Researcher: The starting nanobody covers a patch of strands and loops on a DUF1653 domain-containing protein from an unclassified Sphingobium.

Target: MNTRRKPAAAKADPRKSIERLLAEHNEHRRLVGKNFVHRASGDSYQLLALAHTESGNELVAVYCLNAMSRLKFTRPMTEFLDRFEEGLGIKQETE

Starting nanobody: QVQLQESGGGLVQAGGSLRLSCAASGSISSIRQIGWYRQAPGKLRELVAAISKRGNTVYADSVKGRFTISRDNAKNTVYLQMNSLKAEDTAVYYCNAYLWEGGVSSHYWGQGTQVTVSS

Structure prediction before any mutation:
Amino acid sequence: MNTRRKPAAAKADPRKSIERLLAEHNEHRRLVGKNFVHRASGDSYQLLALAHTESGNELVAVYCLNAMSRLKFTRPMTEFLDRFEEGLGIKQETE
Amino acid sequence: QVQLQESGGGLVQAGGSLRLSCAASGSISSIRQIGWYRQAPGKLRELVAAISKRGNTVYADSVKGRFTISRDNAKNTVYLQMNSLKAEDTAVYYCNAYLWEGGVSSHYWGQGTQVTVSS
């Protein structure tokens, strides 16, 4: 079933060009597949994909709790990076 | 400041078992995750297993079903039980503590313990 709204109802709804969507995706592409740690809980997650919302073209992270890939979550990519840290923290106190 | 002391490494035959320990001391209240990483000669350090403050675990695909991470909160110690060891498990194993406090993240590393698996 197609739940997409008709374009004629969206006055002044500026969609991004395909080039801009790709640029936004490519800015973060190296992070896809990597382990992330939720800062507050310490729980490990995996970033599975990047996507854009259809209605607003907002870049979102698609992620799962590690080892439970069938249960997926999304949030805006900026919020994901604010709340999650790339799992291999390179800041080494003793090395 | 957090100090981590690893123990339990050594030489073992393929198919054998070892148990690594990581004892944490110092300002440990902000630790959110403790994990084991390993580095073989000429390779990058890789995650082996980690356990969060809430007890949730993660494992590298290469060790799932063979390694088990656990925690004793009373001793502030994390264990890595390594069963069915293979030659490719040979590496220096490092304990890492991830801290989050006051908007600042930090990592502390142990000195490492050698695990050598002979055929």

Modeller: Numbering is sequential along each chain. All structures and outcomes here come from computation, not experiment. Replacements are always in the binder, and each mutant is built on and compared with the best design so far.

Researcher: Take Val58 to Thr, Tyr98 to Trp and Ser105 to Gly. Val58 touches target Ser44 and Asn66, Tyr98 touches Val37, and Tyr98 and Ser105 hydrogen-bond to Glu85. A stronger or weaker candidate?

Modeller: Much weaker, the prediction says. No reliable placement emerges, though removing both hydroxyls that bond to Glu85 may contribute.

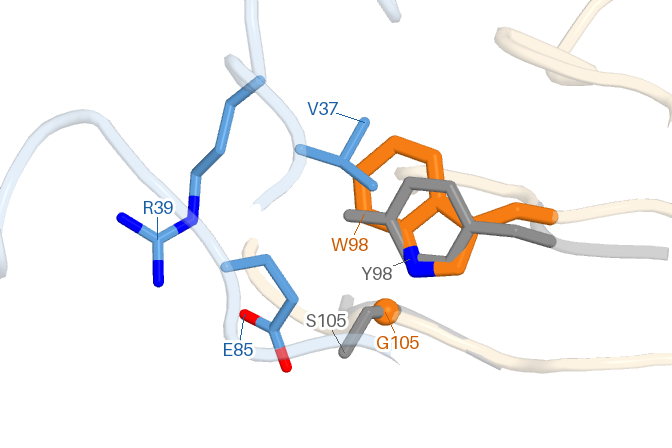
Tyr98 to Trp and Ser105 to Gly near Val37, Arg39 and Glu85, with old side chains gray, new ones orange and target residues blue. Here and below, any dashes link polar atoms that lie close in one sampled model; a bond that most other predictions lack is treated as absent in the text.

Researcher: Do Ser52 to Thr, Trp100 to Phe and His107 to Leu make binding less effective? Ser52 hydrogen-bonds to target Asp43, Trp100 lies against Arg39, and His107 grazes Glu85.

Modeller: Yes, far less, as modelled. The complex is too uncertain to reveal why.

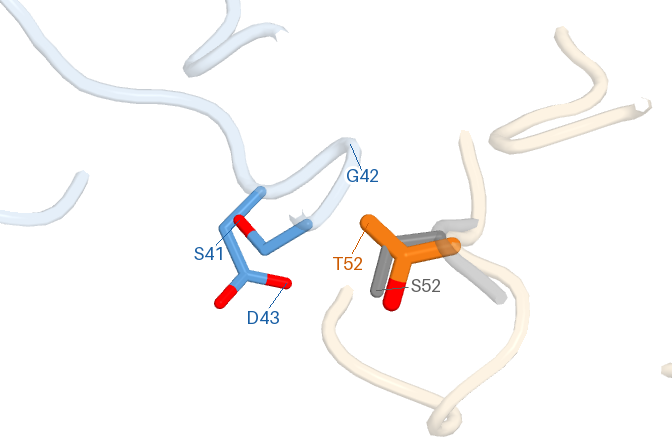
Ser52 to Thr, overlaid on the earlier pose, near target Gly42 and Asp43.

Researcher: Arg32 bonds to target Ala40's backbone, and Arg54 forms a salt bridge with Asp43. Do Arg32 to Ala, Arg54 to Lys and His107 to Gln tighten the hold?

Modeller: Seemingly not; the predicted grip loosens greatly, leaving no dependable structure to interpret.

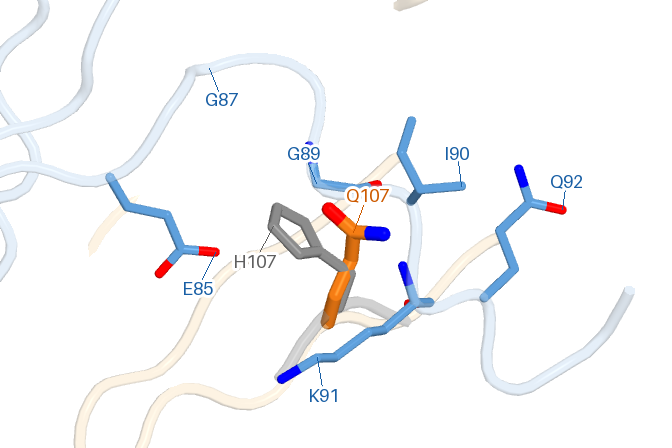
His107 to Gln, overlaid on the earlier pose, near target Glu85 and Ile90.

Researcher: How would you classify Tyr98 to Trp alone, replacing the ring against target Val37 and Glu85?

Modeller: Affinity-reducing, by prediction. The binder shifts and tryptophan also touches Gly89, but the Glu85 hydrogen bond disappears. In this arrangement, tyrosine's hydroxyl probably matters.

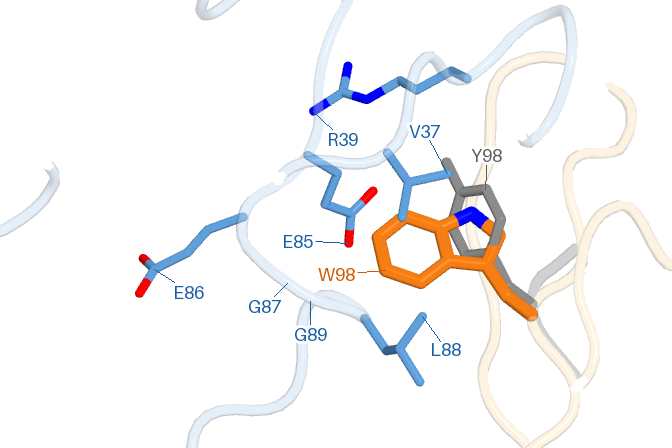
Tyr98 to Trp near target Val37, Glu85 and Gly89.

Researcher: Do Arg32 to Val, Gln33 to Arg and Ser105 to Gly weaken or strengthen the association? Arg32 hydrogen-bonds to target Ala40, Gln33 to Gly42 and Ser44, and Ser105 to Glu85.

Modeller: They are predicted to strengthen it, and all three carry forward. The binder repositions, Val32 meets Ser41 and Gly42, and Gly105 has no consistent partner. Arg33 keeps glutamine's bonds, touches Val37 and bonds to Leu88's backbone. Its longer reach plausibly ties two target segments together, though the credit cannot be separated.

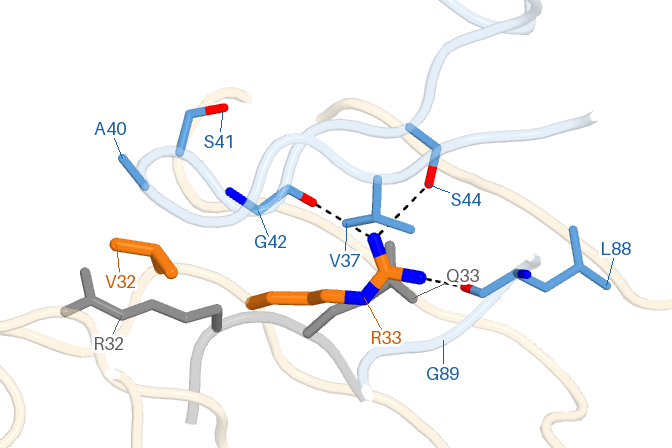
Gln33 to Arg and Arg32 to Val near target Ser41, Gly42, Ser44 and Leu88.

Researcher: Arg54 pairs with target Asp43, Asn56 bonds to Ser44's backbone, and Val58 touches Ser44. Stronger or weaker with Arg54 to His, Asn56 to Asp and Val58 to Ile?

Modeller: Far weaker, computationally, with no clear binding position. Losing a positive charge and adding a negative one beside Asp43 is probably unfavorable.

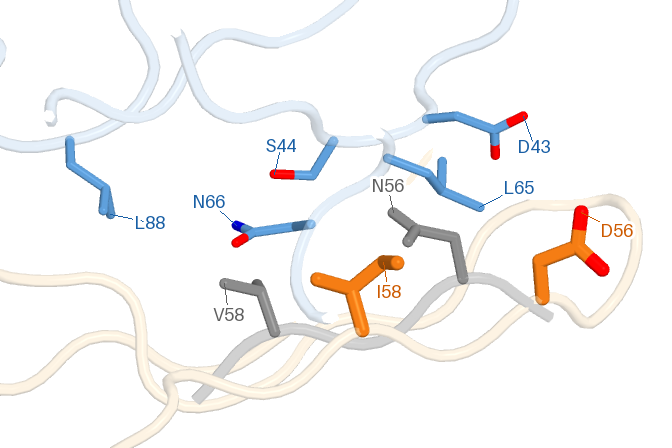
Val58 to Ile and Asn56 to Asp near target Asp43, Ser44 and Leu65.

Researcher: Do Val32 to Arg, Arg33 to Gln and Val58 to Glu reduce effectiveness? The old residues touch target Ser41, Leu88 and Ser44 respectively, among others.

Modeller: Yes, predicted binding falls sharply. The placement is unresolved, but glutamine may be too short to replace Arg33's bridge.

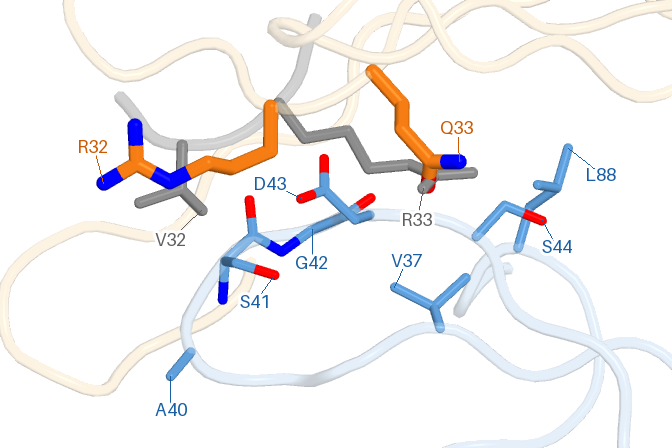
Arg33 to Gln and Val32 to Arg near target Ser41, Gly42 and Leu88.

Researcher: Tyr98 now lies against target Arg39 and Ile90, bonding to Arg39's backbone. Does Tyr98 to Trp hold more tightly here?

Modeller: Seemingly yes, in the model, and it is kept. Tryptophan preserves those contacts and adds Glu93, although binder His107 leaves Gln92. With no Glu85 bond to sacrifice this time, the larger ring can apparently pay off.

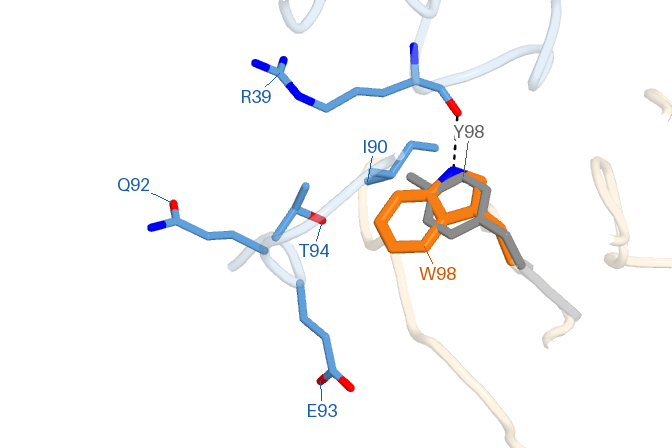
Tyr98 to Trp near target Arg39, Ile90 and Glu93.

Researcher: Classify Asn56 to Ile, Tyr59 to Phe and Glu101 to Gly. Asn56 touches target Asp43 and bonds to Ser44, Tyr59 brushes Leu88, and Glu101 has no regular partner.

Modeller: Affinity-enhancing, as computed, so all three stay. Ile56 gives up the hydrogen bond but reaches Leu65, and binder Thr57's backbone bonds to Asn66. Hydrophobic packing on Leu65 is a plausible cause, though the other two replacements could act indirectly.

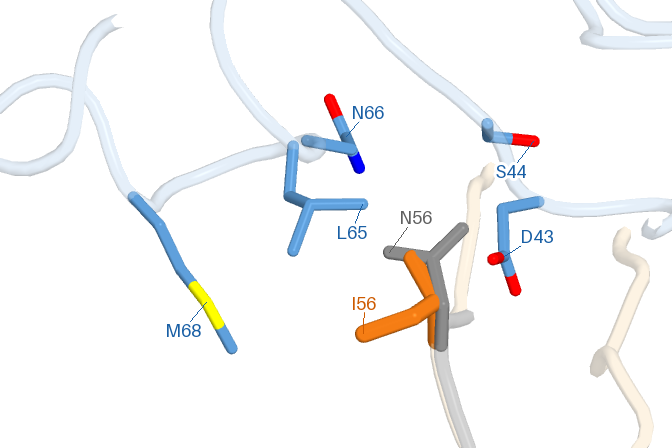
Asn56 to Ile near target Asp43, Ser44 and Leu65.

Researcher: Arg33 bridges target Gly42, Ser44 and Leu88, Ser52 bonds to Asp43, and Gly105's backbone now bonds to Thr94. Do Arg33 to Asn, Ser52 to Arg and Gly105 to Leu weaken or strengthen the association?

Modeller: They weaken it greatly in the prediction, which finds no convincing arrangement. Shortening the bridge and crowding two small positions could each hurt.

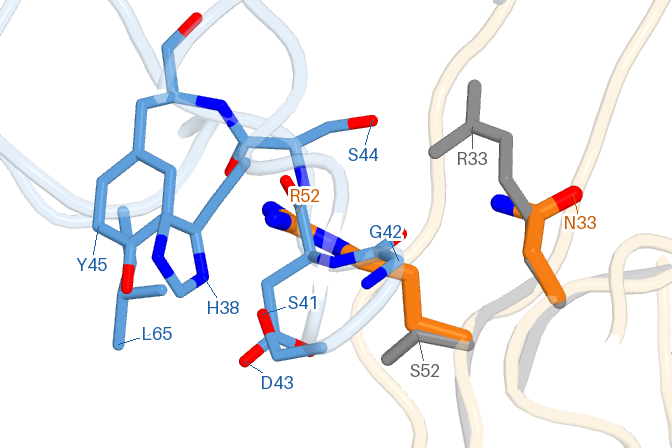
Arg33 to Asn and Ser52 to Arg, overlaid on the earlier pose, near target Gly42, Asp43 and Ser44.

Researcher: Val32 touches target Ser41, Ile56 reaches Leu65, and Val58 touches Ser44. What sort of candidate do Val32 to Arg, Ile56 to Asn and Val58 to Asn make?

Modeller: A weaker one, the model suggests. Arg32 and Asn56 regain backbone bonds to Ala40 and Ser44, but the binder moves, losing the Leu65 contact and Arg33's bond to Leu88. The restored bonds apparently cannot compensate.

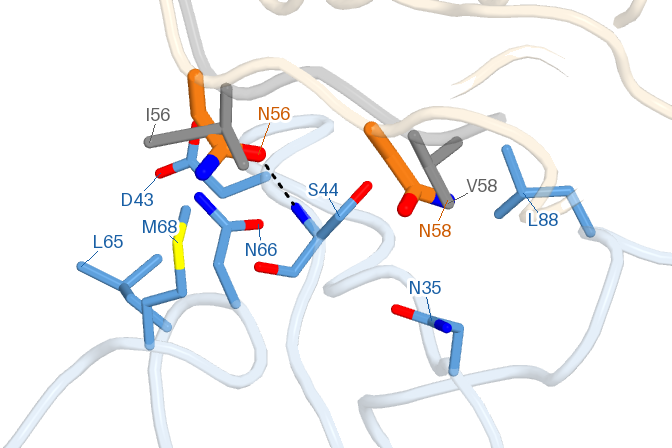
Ile56 to Asn and Val58 to Asn near target Ser44, Leu65 and Asn66.

Researcher: Gly103, in CDR3, only skims target Thr94. Does Gly103 to Leu make the binder less effective?

Modeller: Yes, much less, by prediction. Leucine finds no lasting partner. Binder Trp98 loses Glu93 and Trp100 loses Thr94, although framework residues gain contacts with Ile90 and Gln92. Glycine may permit a loop shape that positions both tryptophans.

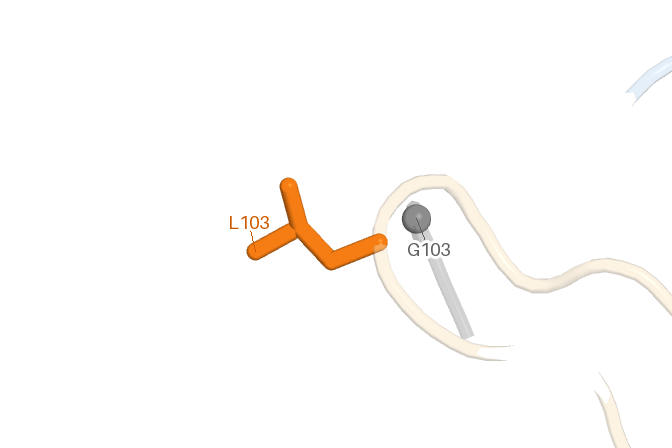
Gly103 to Leu, with no target residue close enough to draw.

Researcher: Val32 meets target Ser41, Phe59 brushes Leu88, and Trp98 spans Arg39, Ile90 and Glu93. Is the hold tighter with Val32 to Lys, Phe59 to Leu and Trp98 to Asn?

Modeller: Seemingly not; the modelled grip is far looser and its geometry uncertain. Losing tryptophan's broad ring is one suspect.

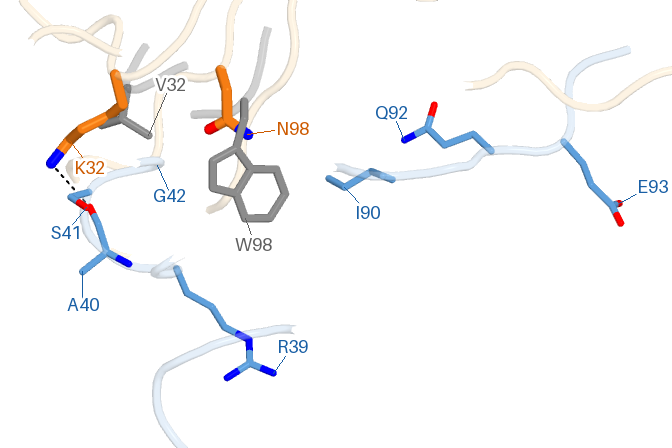
Val32 to Lys and Trp98 to Asn near target Arg39, Ser41 and Ile90.

Researcher: Classify Val58 to Leu, Trp98 to Ser and Trp100 to Arg. Val58 touches target Ser44, Trp98 covers Ile90, and Trp100 covers Arg39, Ala40 and Thr94.

Modeller: Strongly affinity-reducing, as predicted. Leu58 still meets Ser44, but Ser98 disengages, Arg100 keeps only Ala40, and the shifted binder loses Gly105's bonds to Thr94. The two rings probably support this side of the interface.

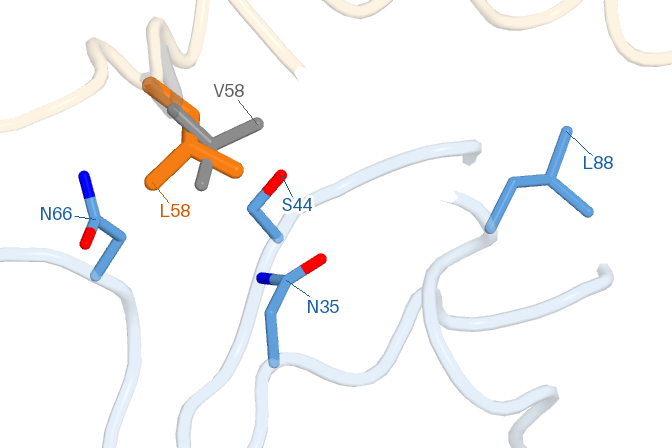
Val58 to Leu near target Ser44, Asn66 and Leu88.

Researcher: Ile56 lies across target Asp43, Ser44 and Leu65, Val58 against Ser44, and Trp98 against Ile90 and Glu93. Do Ile56 to Leu, Val58 to Asn and Trp98 to Tyr weaken or strengthen the association?

Modeller: The computed association weakens substantially. Leu56 slides toward Ala67, Tyr98 bonds to Glu85, and Arg33 loses Leu88. The binder seems to drift back toward its starting arrangement.

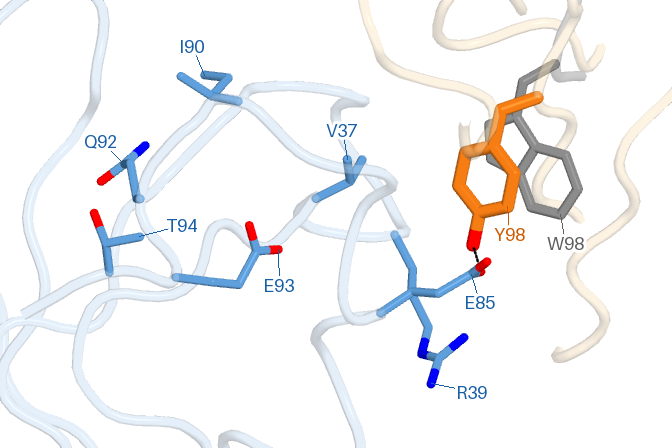
Trp98 to Tyr near target Arg39, Glu85 and Ile90.

Researcher: Arg33 makes its three-way bridge, Val58 touches target Ser44, and Phe59 grazes Leu88. Stronger or weaker with Arg33 to Lys, Val58 to Tyr and Phe59 to Leu?

Modeller: Predicted to be much weaker, without a trustworthy structure. Lysine keeps the charge but lacks arginine's forked hydrogen-bonding group, and Tyr58 may be too bulky.

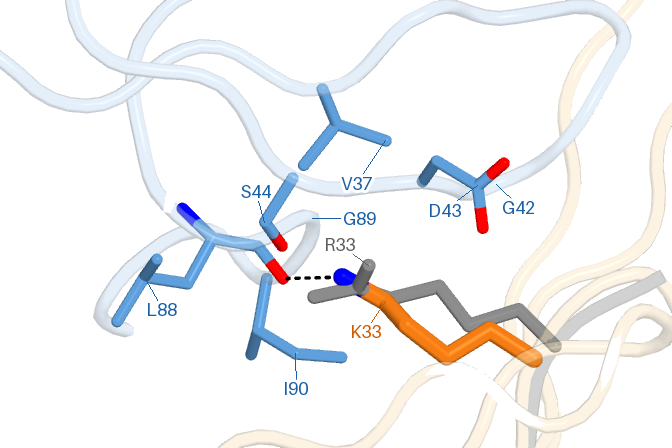
Arg33 to Lys near target Gly42, Ser44 and Leu88.

Researcher: Do Arg33 to Ile, Ser52 to Ile and Gly105 to Asp reduce effectiveness? The old residues bond to the target at Gly42, Ser44, Leu88, Asp43 and Thr94.

Modeller: Yes, modelled binding drops steeply. The complex is ill-defined, but isoleucine side chains cannot supply the hydrogen bonds of Arg33 and Ser52.

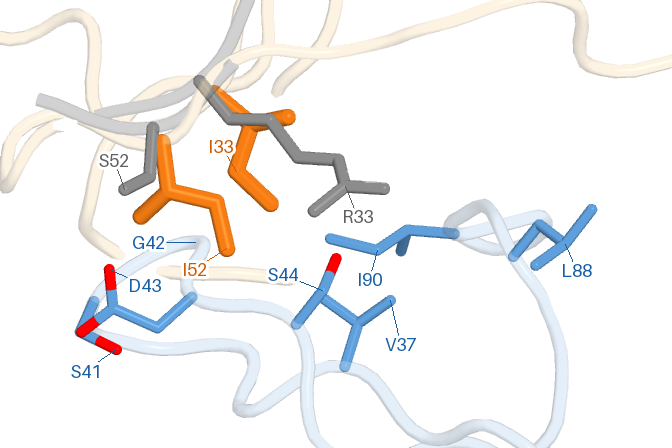
Arg33 to Ile and Ser52 to Ile, overlaid on the earlier pose, near target Gly42, Asp43 and Ser44.

Researcher: Which design is best overall?

Modeller: The one carrying Val32, Arg33, Ile56, Phe59, Trp98, Gly101 and Gly105. It is predicted to bind far better than the start, with a confidently modelled interface.

Final nanobody: QVQLQESGGGLVQAGGSLRLSCAASGSISSIVRIGWYRQAPGKLRELVAAISKRGITVFADSVKGRFTISRDNAKNTVYLQMNSLKAEDTAVYYCNAWLWGGGVGSHYWGQGTQVTVSS

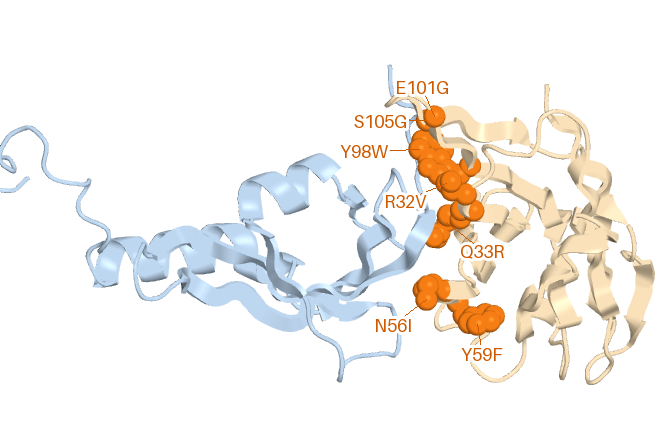
The final complex, target pale blue and binder pale orange, with changed side chains as orange spheres.

Researcher: What does this target want from a binder?

Modeller: The predictions favor Arg33 in CDR1 linking target Gly42, Ser44 and Leu88, with compact Val32 against Ser41. In CDR2, they favor a small hydroxyl at 52 and arginine at 54 for Asp43, isoleucine at 56 for Leu65, and valine at 58. In CDR3, they favor tryptophans at 98 and 100, covering Arg39, Ile90, Glu93 and Thr94, with glycines at 103 and 105.

They argue against shortening Arg33, acid near Asp43, shrinking the tryptophans and bulk at the glycines. Only positions 98 and 103 are changed alone, so the other preferences are inferred from combinations, and tryptophan at 98 is favored only once the binder has repositioned.